# Designing a nanobody against a DUF7661 protein

The target is a bacterial DUF7661 domain-containing protein.

Target sequence: MQKNLKFNAFGRIMLVERVQERWIVFWAGNEGKKRLAEDIILPSDLHEDEIAKFLTDILHEEATPERDEVVRI

Starting nanobody, numbered sequentially rather than by an antibody scheme: QVQLVESGGGLVQTGDSLRLSCAASGRIFPYFPSGWFRQAPGKERELVAAISRTGDKTYYADFAKGRFTISRDNAKNMLYLRMSSLKPEDTAVYYCAAFDDFEARPRLGEANYWGQGTQVTVSS

Folding the sequences together gives this model.
Amino acid sequence: MQKNLKFNAFGRIMLVERVQERWIVFWAGNEGKKRLAEDIILPSDLHEDEIAKFLTDILHEEATPERDEVVRI
Amino acid sequence: QVQLVESGGGLVQTGDSLRLSCAASGRIFPYFPSGWFRQAPGKERELVAAISRTGDKTYYADFAKGRFTISRDNAKNMLYLRMSSLKPEDTAVYYCAAFDDFEARPRLGEANYWGQGTQVTVSS
Repeated sequence: MQKNLKFNAFGRIMLVERVQERWIVFWAGNEGKKRLAEDIILPSDLHEDEIAKFLTDILHEEATPERDEVVRI
Repeated sequence: QVQLVESGGGLVQTGDSLRLSCAASGRIFPYFPSGWFRQAPGKERELVAAISRTGDKTYYADFAKGRFTISRDNAKNMLYLRMSSLKPEDTAVYYCAAFDDFEARPRLGEANYWGQGTQVTVSS
């Protein structure tokens, strides 16, 4: 069973999928295309409600006063 | 995005105690399980001990049980290994590591982040 989560990361869209008890992270592209975010590793025991905060922490240098956190959408 | 730096190694005598420290960088270290591995000359790297991200679960290799204690301080981004009753066979380079799965990765000998290692030498 595959679970697909979507996040707004400071204006960019990230997709997070649950595959074989691991979290796999992608950057969304046009027309349903996606690219693996190879430098982002999520611990396997992270609950889906913790992912937005994790992504905010790993991407904290992308934050602006207008967008200061990654948000699930 | 985790950098790990070990310290505390050195030359000690049989029966001595030693505390290894691992300083982690980055905001995400507290989300990861972590552990210690060691590698003696001519041998494969082996797990010494592992600890869950919150510290509520630990694992020890048979040779470490009763002698070594792993702990972590997430507020300070630190991982520790207290070693007591050291023996010459404990001589090795000790590596701090962080991995994405507490149950699987330490047993596979794999980690996502590695330190550069600190030498522990135990003389007879």

All structures here, and all judgments of whether a change strengthens, weakens or preserves binding, are computed rather than measured.

## Variant 1

The binder's Ile28, in CDR1, rests against target Phe54, Asp57 and Ile58. Its Arg53, in CDR2, forms salt bridges with target Asp45 and Glu50, while Gly109, in CDR3, has no stable contact. What comes of changing Ile28 to Thr, Arg53 to Tyr and Gly109 to Glu?

The combination is predicted to be very harmful, and the starting design remains the baseline. No reliable bound arrangement emerges, and no single change can be blamed.

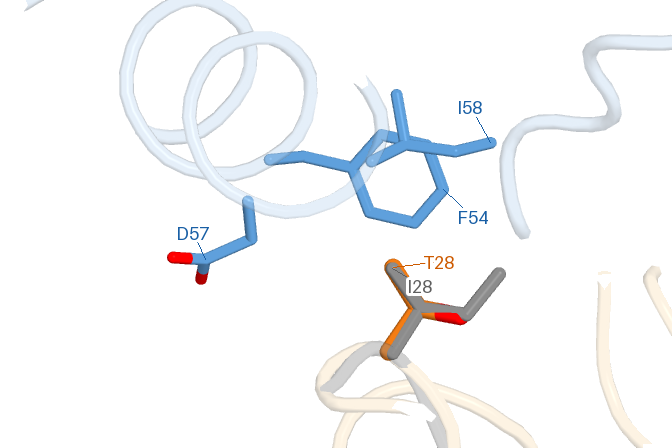
Ile28 to Thr on the baseline's pose, with the old side chain gray, the new one orange and target Phe54, Asp57 and Ile58 blue. These views use one predicted model apiece and draw its polar contacts as dashes; the text follows the consensus of the predictions, so the two can differ.

## Variant 2

What if Arg53 to Tyr, which gives up those salt bridges, is paired with Asn112 to Thr, at a CDR3 position touching target Ile41?

The modelled interface deteriorates sharply. The nanobody cannot be placed with confidence, and either change, or the pairing, could be responsible.

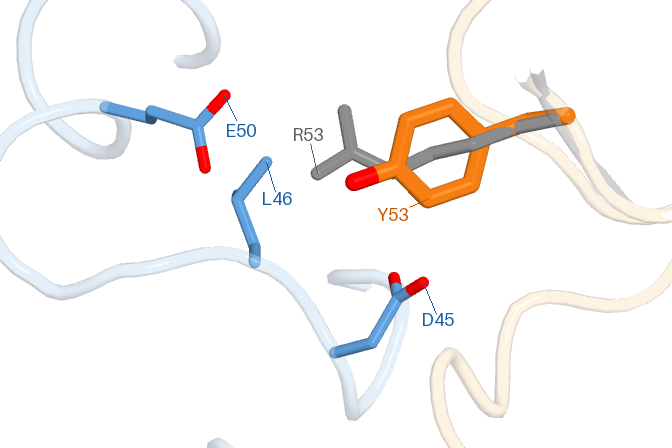
Arg53 to Tyr on the baseline's pose, near target Asp45, Leu46 and Glu50.

## Variant 3

Tyr31, in CDR1, lies against target Leu46, Phe54 and Asp57 and hydrogen-bonds to target Lys53 and Asp57. How does Tyr31 to Glu fare?

This change alone is predicted to be very harmful, leaving no convincing complex. Glutamate probably fails twice over, removing a ring from a hydrophobic patch and putting negative charge beside target Asp57.

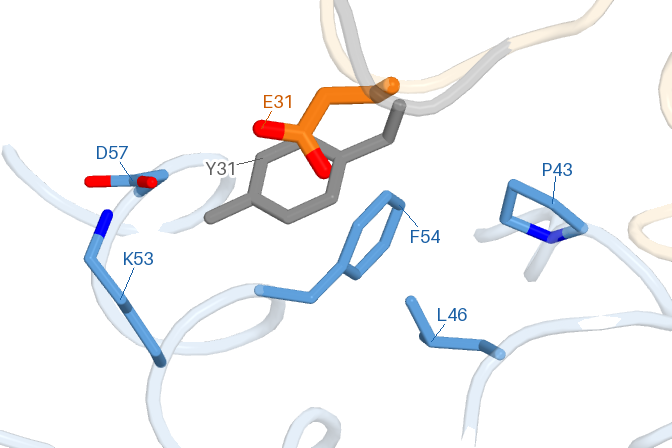
Tyr31 to Glu on the baseline's pose, near target Leu46, Lys53, Phe54 and Asp57.

## Variant 4

Arg27, in CDR1, leans on target Asp57 and His60, while the binder's Tyr113, in CDR3, only grazes target Ile41. What do Arg27 to Leu and Tyr113 to Trp do?

The modelled interface deteriorates severely, and the binding geometry becomes uncertain. Losing a positive charge near target Asp57 is a plausible cause, though the bulkier tryptophan may contribute.

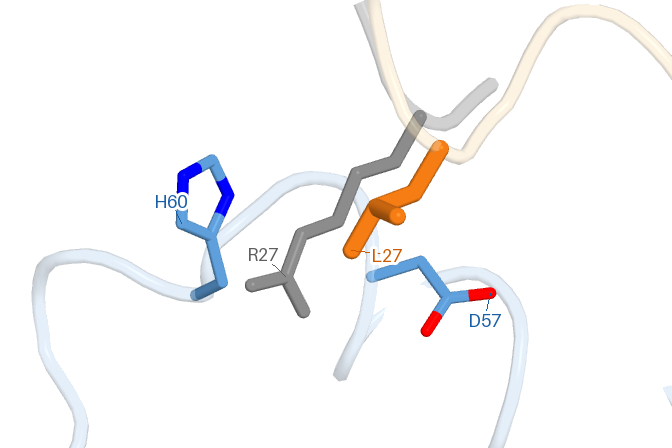
Arg27 to Leu, with target Asp57 and His60.

## Variant 5

The binder's Arg53 pairs with target Asp45 and Glu50. In CDR3, Asp101 hydrogen-bonds to target Ser44, and Arg105 sits near the likewise positive target Arg22. What follows from Arg53 to Tyr, Asp101 to Ser and Arg105 to Leu?

The modelled interface improves, and this variant becomes the baseline. Tyr53 lies against target Asp45, Leu46 and Glu50, hydrogen-bonding to Glu50 and the His47 backbone. Binder Ser101 hydrogen-bonds to target Asp45, while Leu105 makes no lasting contact. CDR1 contacts also shift, with Pro33 gaining target Asp45 and Phe32 losing target Ile41.

Broader packing and relief of charge repulsion may both help. Since Tyr53 also appears in variants 1 and 2, the credit belongs to the set.

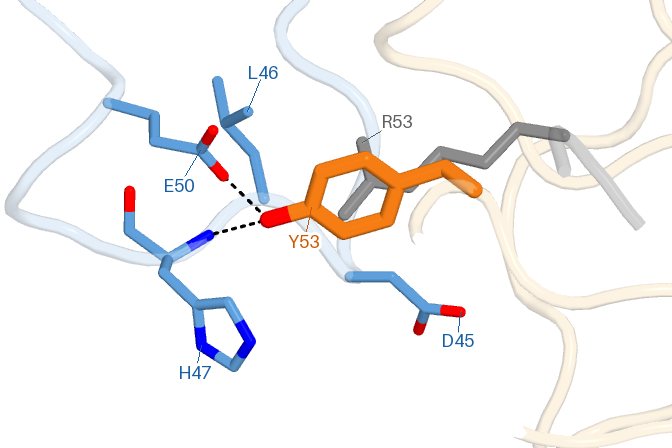
Arg53 to Tyr, with target Asp45, Leu46, His47 and Glu50.

## Variant 6

In this baseline, binder Arg27 forms a salt bridge with target Asp57, Tyr31 covers the patch around target Phe54, and Ser101 bonds to target Asp45. Where do Arg27 to Gly, Tyr31 to Arg and Ser101 to Lys lead?

Together they are predicted to be very harmful, yielding no dependable placement. New positive charges near an acidic surface apparently cannot replace the lost ring and salt bridge.

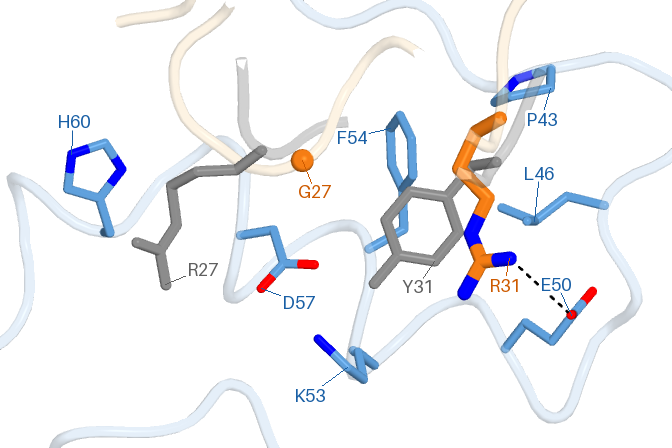
Tyr31 to Arg and Arg27 to Gly, with target Leu46, Phe54, Asp57 and His60.

## Variant 7

Binder Ile28 touches target Phe54 and Ile58, while binder Tyr31 and Tyr53 hydrogen-bond to target Asp57 and Glu50, respectively. What happens with Ile28 to His, Tyr31 to Phe and Tyr53 to Pro?

The modelled interface deteriorates greatly, and no trustworthy complex results. Each change could contribute: histidine is more polar than isoleucine, phenylalanine lacks the hydroxyl, and proline constrains the backbone.

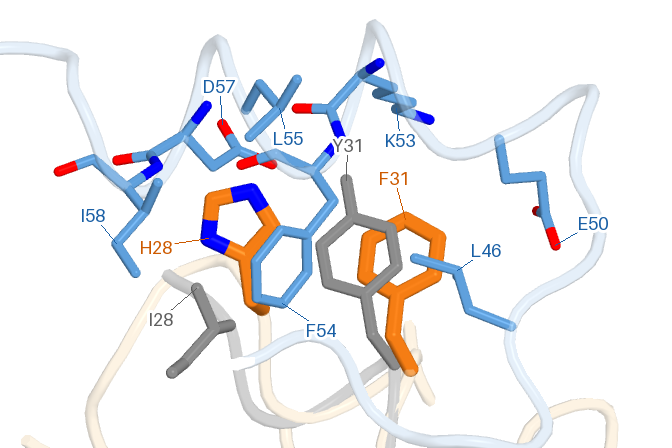
Tyr31 to Phe and Ile28 to His on the baseline's pose, near target Phe54, Asp57 and Ile58.

## Variant 8

The binder's Arg27 and Tyr31 both engage target Asp57. How does the design respond to Arg27 to Gln and Tyr31 to Leu?

The pair is predicted to be highly harmful, with the nanobody's position left unresolved. Glutamine stays polar and leucine hydrophobic, which suggests that these general properties are not enough at one or both sites.

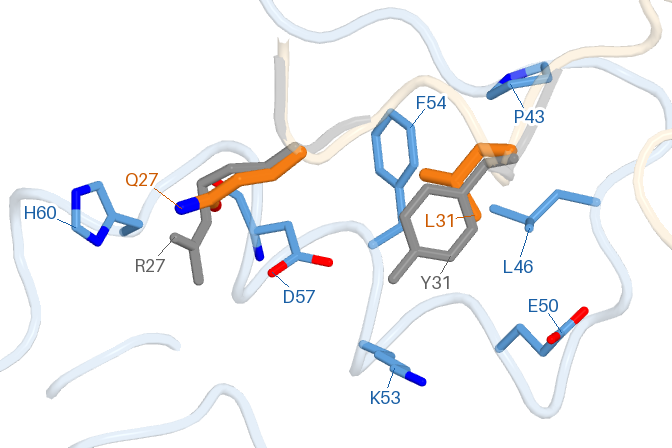
Tyr31 to Leu and Arg27 to Gln on the baseline's pose, near target Phe54, Asp57 and His60.

## Variant 9

What does Arg27 to Ala do alone, removing the side chain that reaches target Asp57 and His60?

It is predicted to be harmful, though less drastically than the earlier combinations involving this position. Ala27 still touches target Asp57, but the salt bridge and His60 contact disappear. Arginine's charge and reach both seem useful.

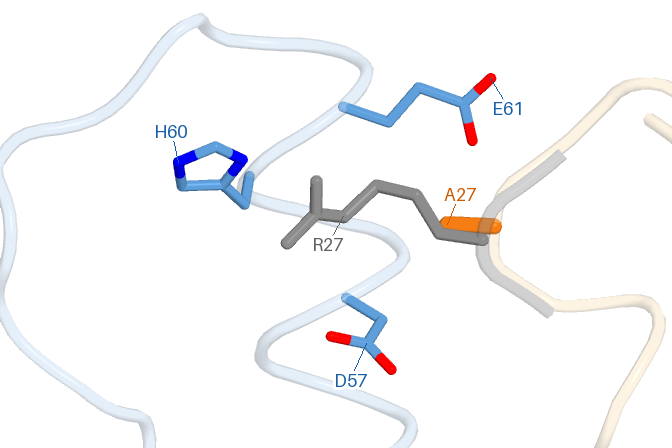
Arg27 to Ala, with target Asp57, His60 and Glu61.

## Variant 10

Binder Tyr53 contacts target Asp45, Leu46, His47 and Glu50, and Glu103, in CDR3, just brushes target Asp45. What is the effect of Tyr53 to Arg with Glu103 to Arg?

The modelled interface deteriorates badly, with no credible docking. Although the starting design accommodates Arg53, adding positive charge here seems a poor substitute for tyrosine's fit. Arg103 might also disturb its own loop.

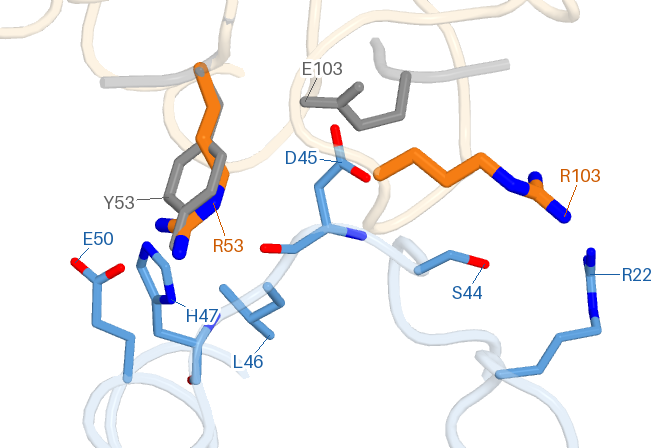
Tyr53 to Arg and Glu103 to Arg on the baseline's pose, near target Arg22, Asp45 and Glu50.

## Variant 11

Phe99, in CDR3, has no consistent contact with the target. What does Phe99 to Ala bring?

It is predicted to be harmless, faring about as well as the baseline, and is not carried forward. Ala99 also stays clear of the target. Binder Arg27 gains a hydrogen bond to the backbone of target Asp57 while Ser101 loses its bond to target Asp45, perhaps an even trade.

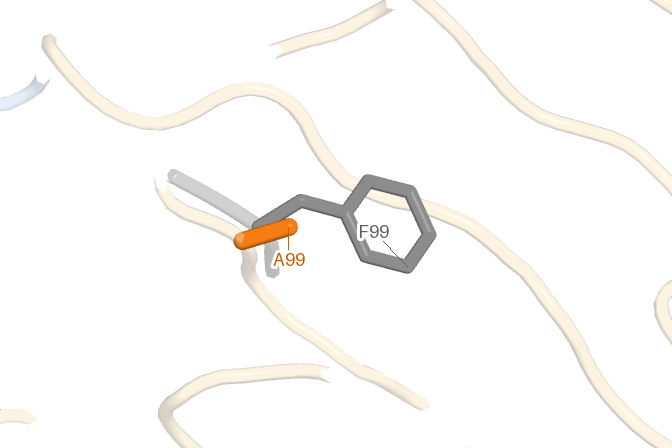
Phe99 to Ala, with no target residue close enough to draw.

## Variant 12

The binder's Gly109 also lacks a regular partner on the target. What about Gly109 to Glu?

The change is predicted to be very harmful, and no well-defined complex remains. The contacts do not explain this. Glycine may permit a CDR3 shape that glutamate disrupts, which could also have hurt variant 1.

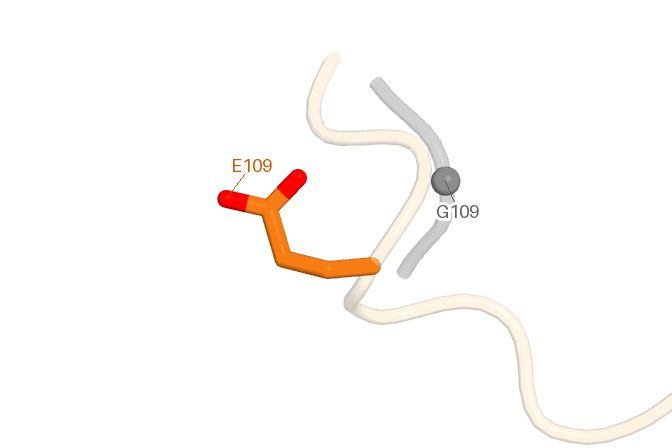
Gly109 to Glu on the baseline's pose, with no target residue close enough to draw.

## Variant 13

Binder Tyr31 sits against target Leu46, Lys53, Phe54 and Asp57. In CDR3, Ser101 and the backbone of Phe102 hydrogen-bond to target Asp45. How do Tyr31 to Ile, Ser101 to Arg and Phe102 to Val turn out?

The modelled interface deteriorates steeply, leaving no reliable contacts to inspect. Losing the tyrosine is again a likely contributor, though the CDR3 changes could also displace the backbone bond.

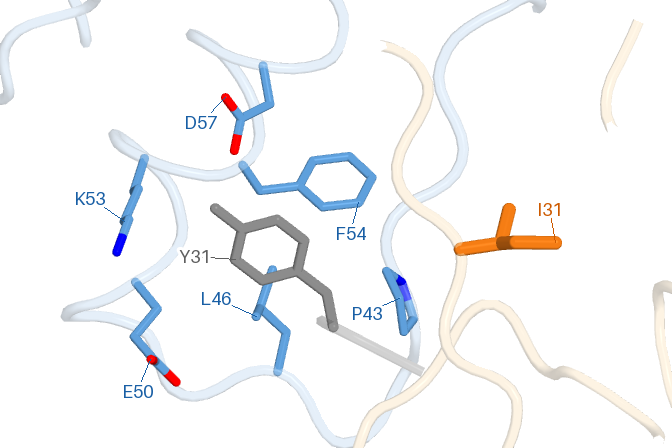
Tyr31 to Ile on the baseline's pose, near target Leu46, Lys53, Phe54 and Asp57.

## Variant 14

Binder Arg27 and Tyr31 hold target Asp57, and Tyr53 bonds to target His47 and Glu50. What results from Arg27 to Phe, Tyr31 to Asn and Tyr53 to Phe?

This set is predicted to be severely harmful, with no clear binding mode. Removing a salt bridge, the Tyr31 ring and the Tyr53 hydroxyl probably weakens several anchors at once.

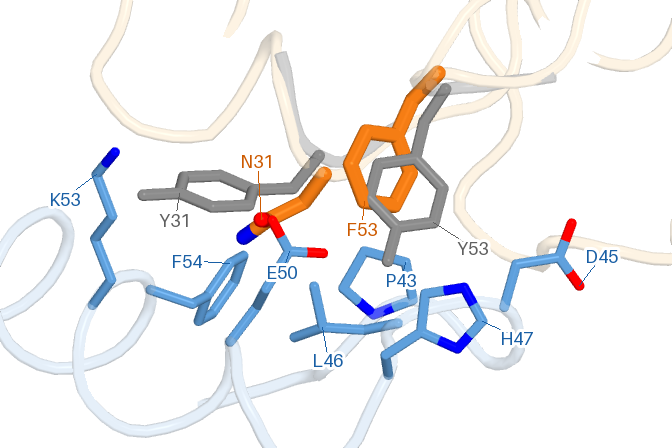
Tyr31 to Asn and Tyr53 to Phe on the baseline's pose, near target Leu46, His47, Glu50 and Phe54.

## Variant 15

In the current baseline, neither Leu108 nor Asn112 of CDR3 keeps a contact with the target. What happens on changing Leu108 to Ser and Asn112 to Tyr?

The pair is predicted to be helpful, and both changes join the baseline. Tyr112 rests on target Ile41 and hydrogen-bonds to target Arg22, while Ser108 remains out of contact. In CDR1, Ile28 and Phe32 pick up contacts with target Asp57 and Phe54, respectively. Tyrosine's longer reach is a plausible explanation, but its effect is not separated from the serine's.

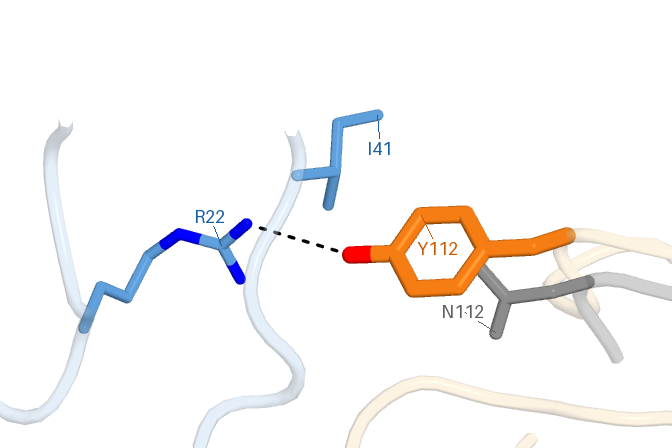
Asn112 to Tyr, with target Arg22 and Ile41.

## Variant 16

Binder Arg27 still pairs with target Asp57 and touches His60, while binder Glu103 skims target Asp45. How do Arg27 to Thr and Glu103 to His compare?

The modelled interface deteriorates, so the baseline stands. Thr27 touches target Asp57 and bonds to its backbone, but loses the salt bridge and His60 contact. Binder Ile28 also loses target Asp57, and His103 remains marginal. As with alanine, a short, neutral residue at position 27 probably accounts for some of the loss.

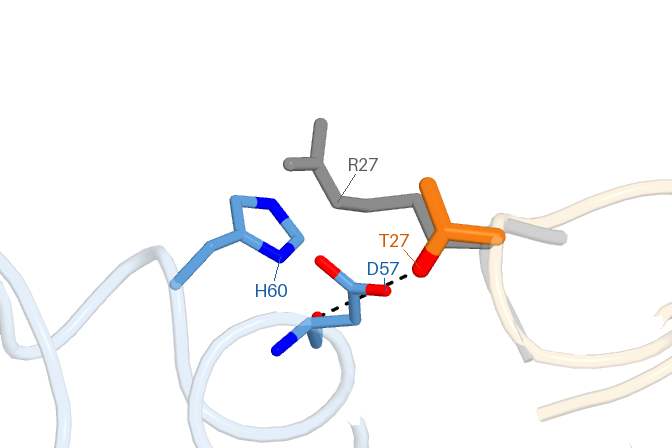
Arg27 to Thr, with target Asp57 and His60.

## Variant 17

The binder's Phe99 still has no settled target contact. What does Phe99 to Ala do now that Ser108 and Tyr112 are present?

This time the modelled interface improves, and the change is kept. Ala99 only grazes target Pro43, while binder Ser101 and Tyr112 lose their hydrogen bonds to target Asp45 and Arg22. These contacts do not explain the gain; a smaller residue may let the altered CDR3 settle better.

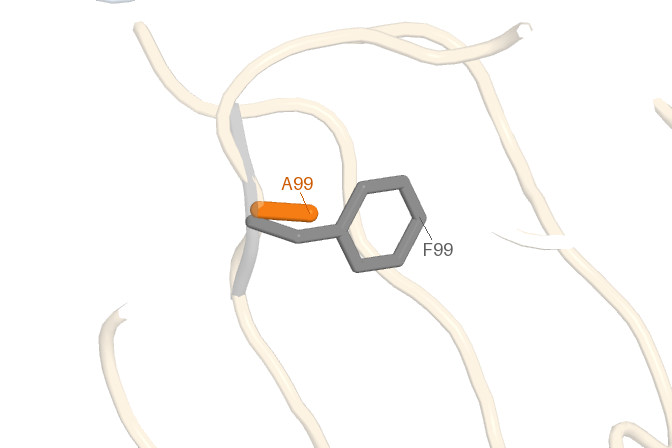
Phe99 to Ala, with no target residue near enough to show.

## What the target asks of a binder

Variant 17 is the best design, carrying Arg53 to Tyr, Phe99 to Ala, Asp101 to Ser, Arg105 to Leu, Leu108 to Ser and Asn112 to Tyr. It is predicted to be far better than the start, although confidence in its interface is moderate.

Final sequence: QVQLVESGGGLVQTGDSLRLSCAASGRIFPYFPSGWFRQAPGKERELVAAISYTGDKTYYADFAKGRFTISRDNAKNMLYLRMSSLKPEDTAVYYCAAADSFEALPRSGEAYYWGQGTQVTVSS

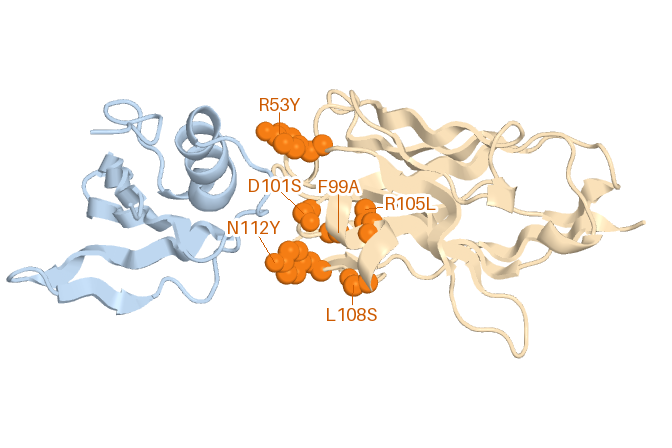
The final complex, with the target pale blue, the binder pale orange and side chains that differ from the start as orange spheres.

The predictions favor a CDR1 that covers the target helix around Phe54 and Asp57. Binder Tyr31 supplies a ring for packing and a hydrogen bond to target Asp57, flanked by the binder's hydrophobic Ile28 and Phe32. Position 27 does best with long, positive arginine, reaching target Asp57 and His60.

In CDR2, the favored designs place Tyr53 across target Asp45, Leu46 and Glu50, combining packing with hydrogen bonds. In CDR3, Asp100 and the Phe102 backbone bond to target Ser44 and Asp45, respectively, and aromatic Tyr112 covers target Ile41. These designs also drop the binder's positive charge near target Arg22. That removal and both new tyrosines are supported only in combination with other changes.

The predictions argue against replacing binder Tyr31, shortening Arg27, or trading aromatic contacts for positive charge merely because the target surface is acidic. They also favor care at CDR3 positions with little or no target contact: glycine rather than glutamate at 109, and a small alanine at 99 once Ser108 and Tyr112 are in place.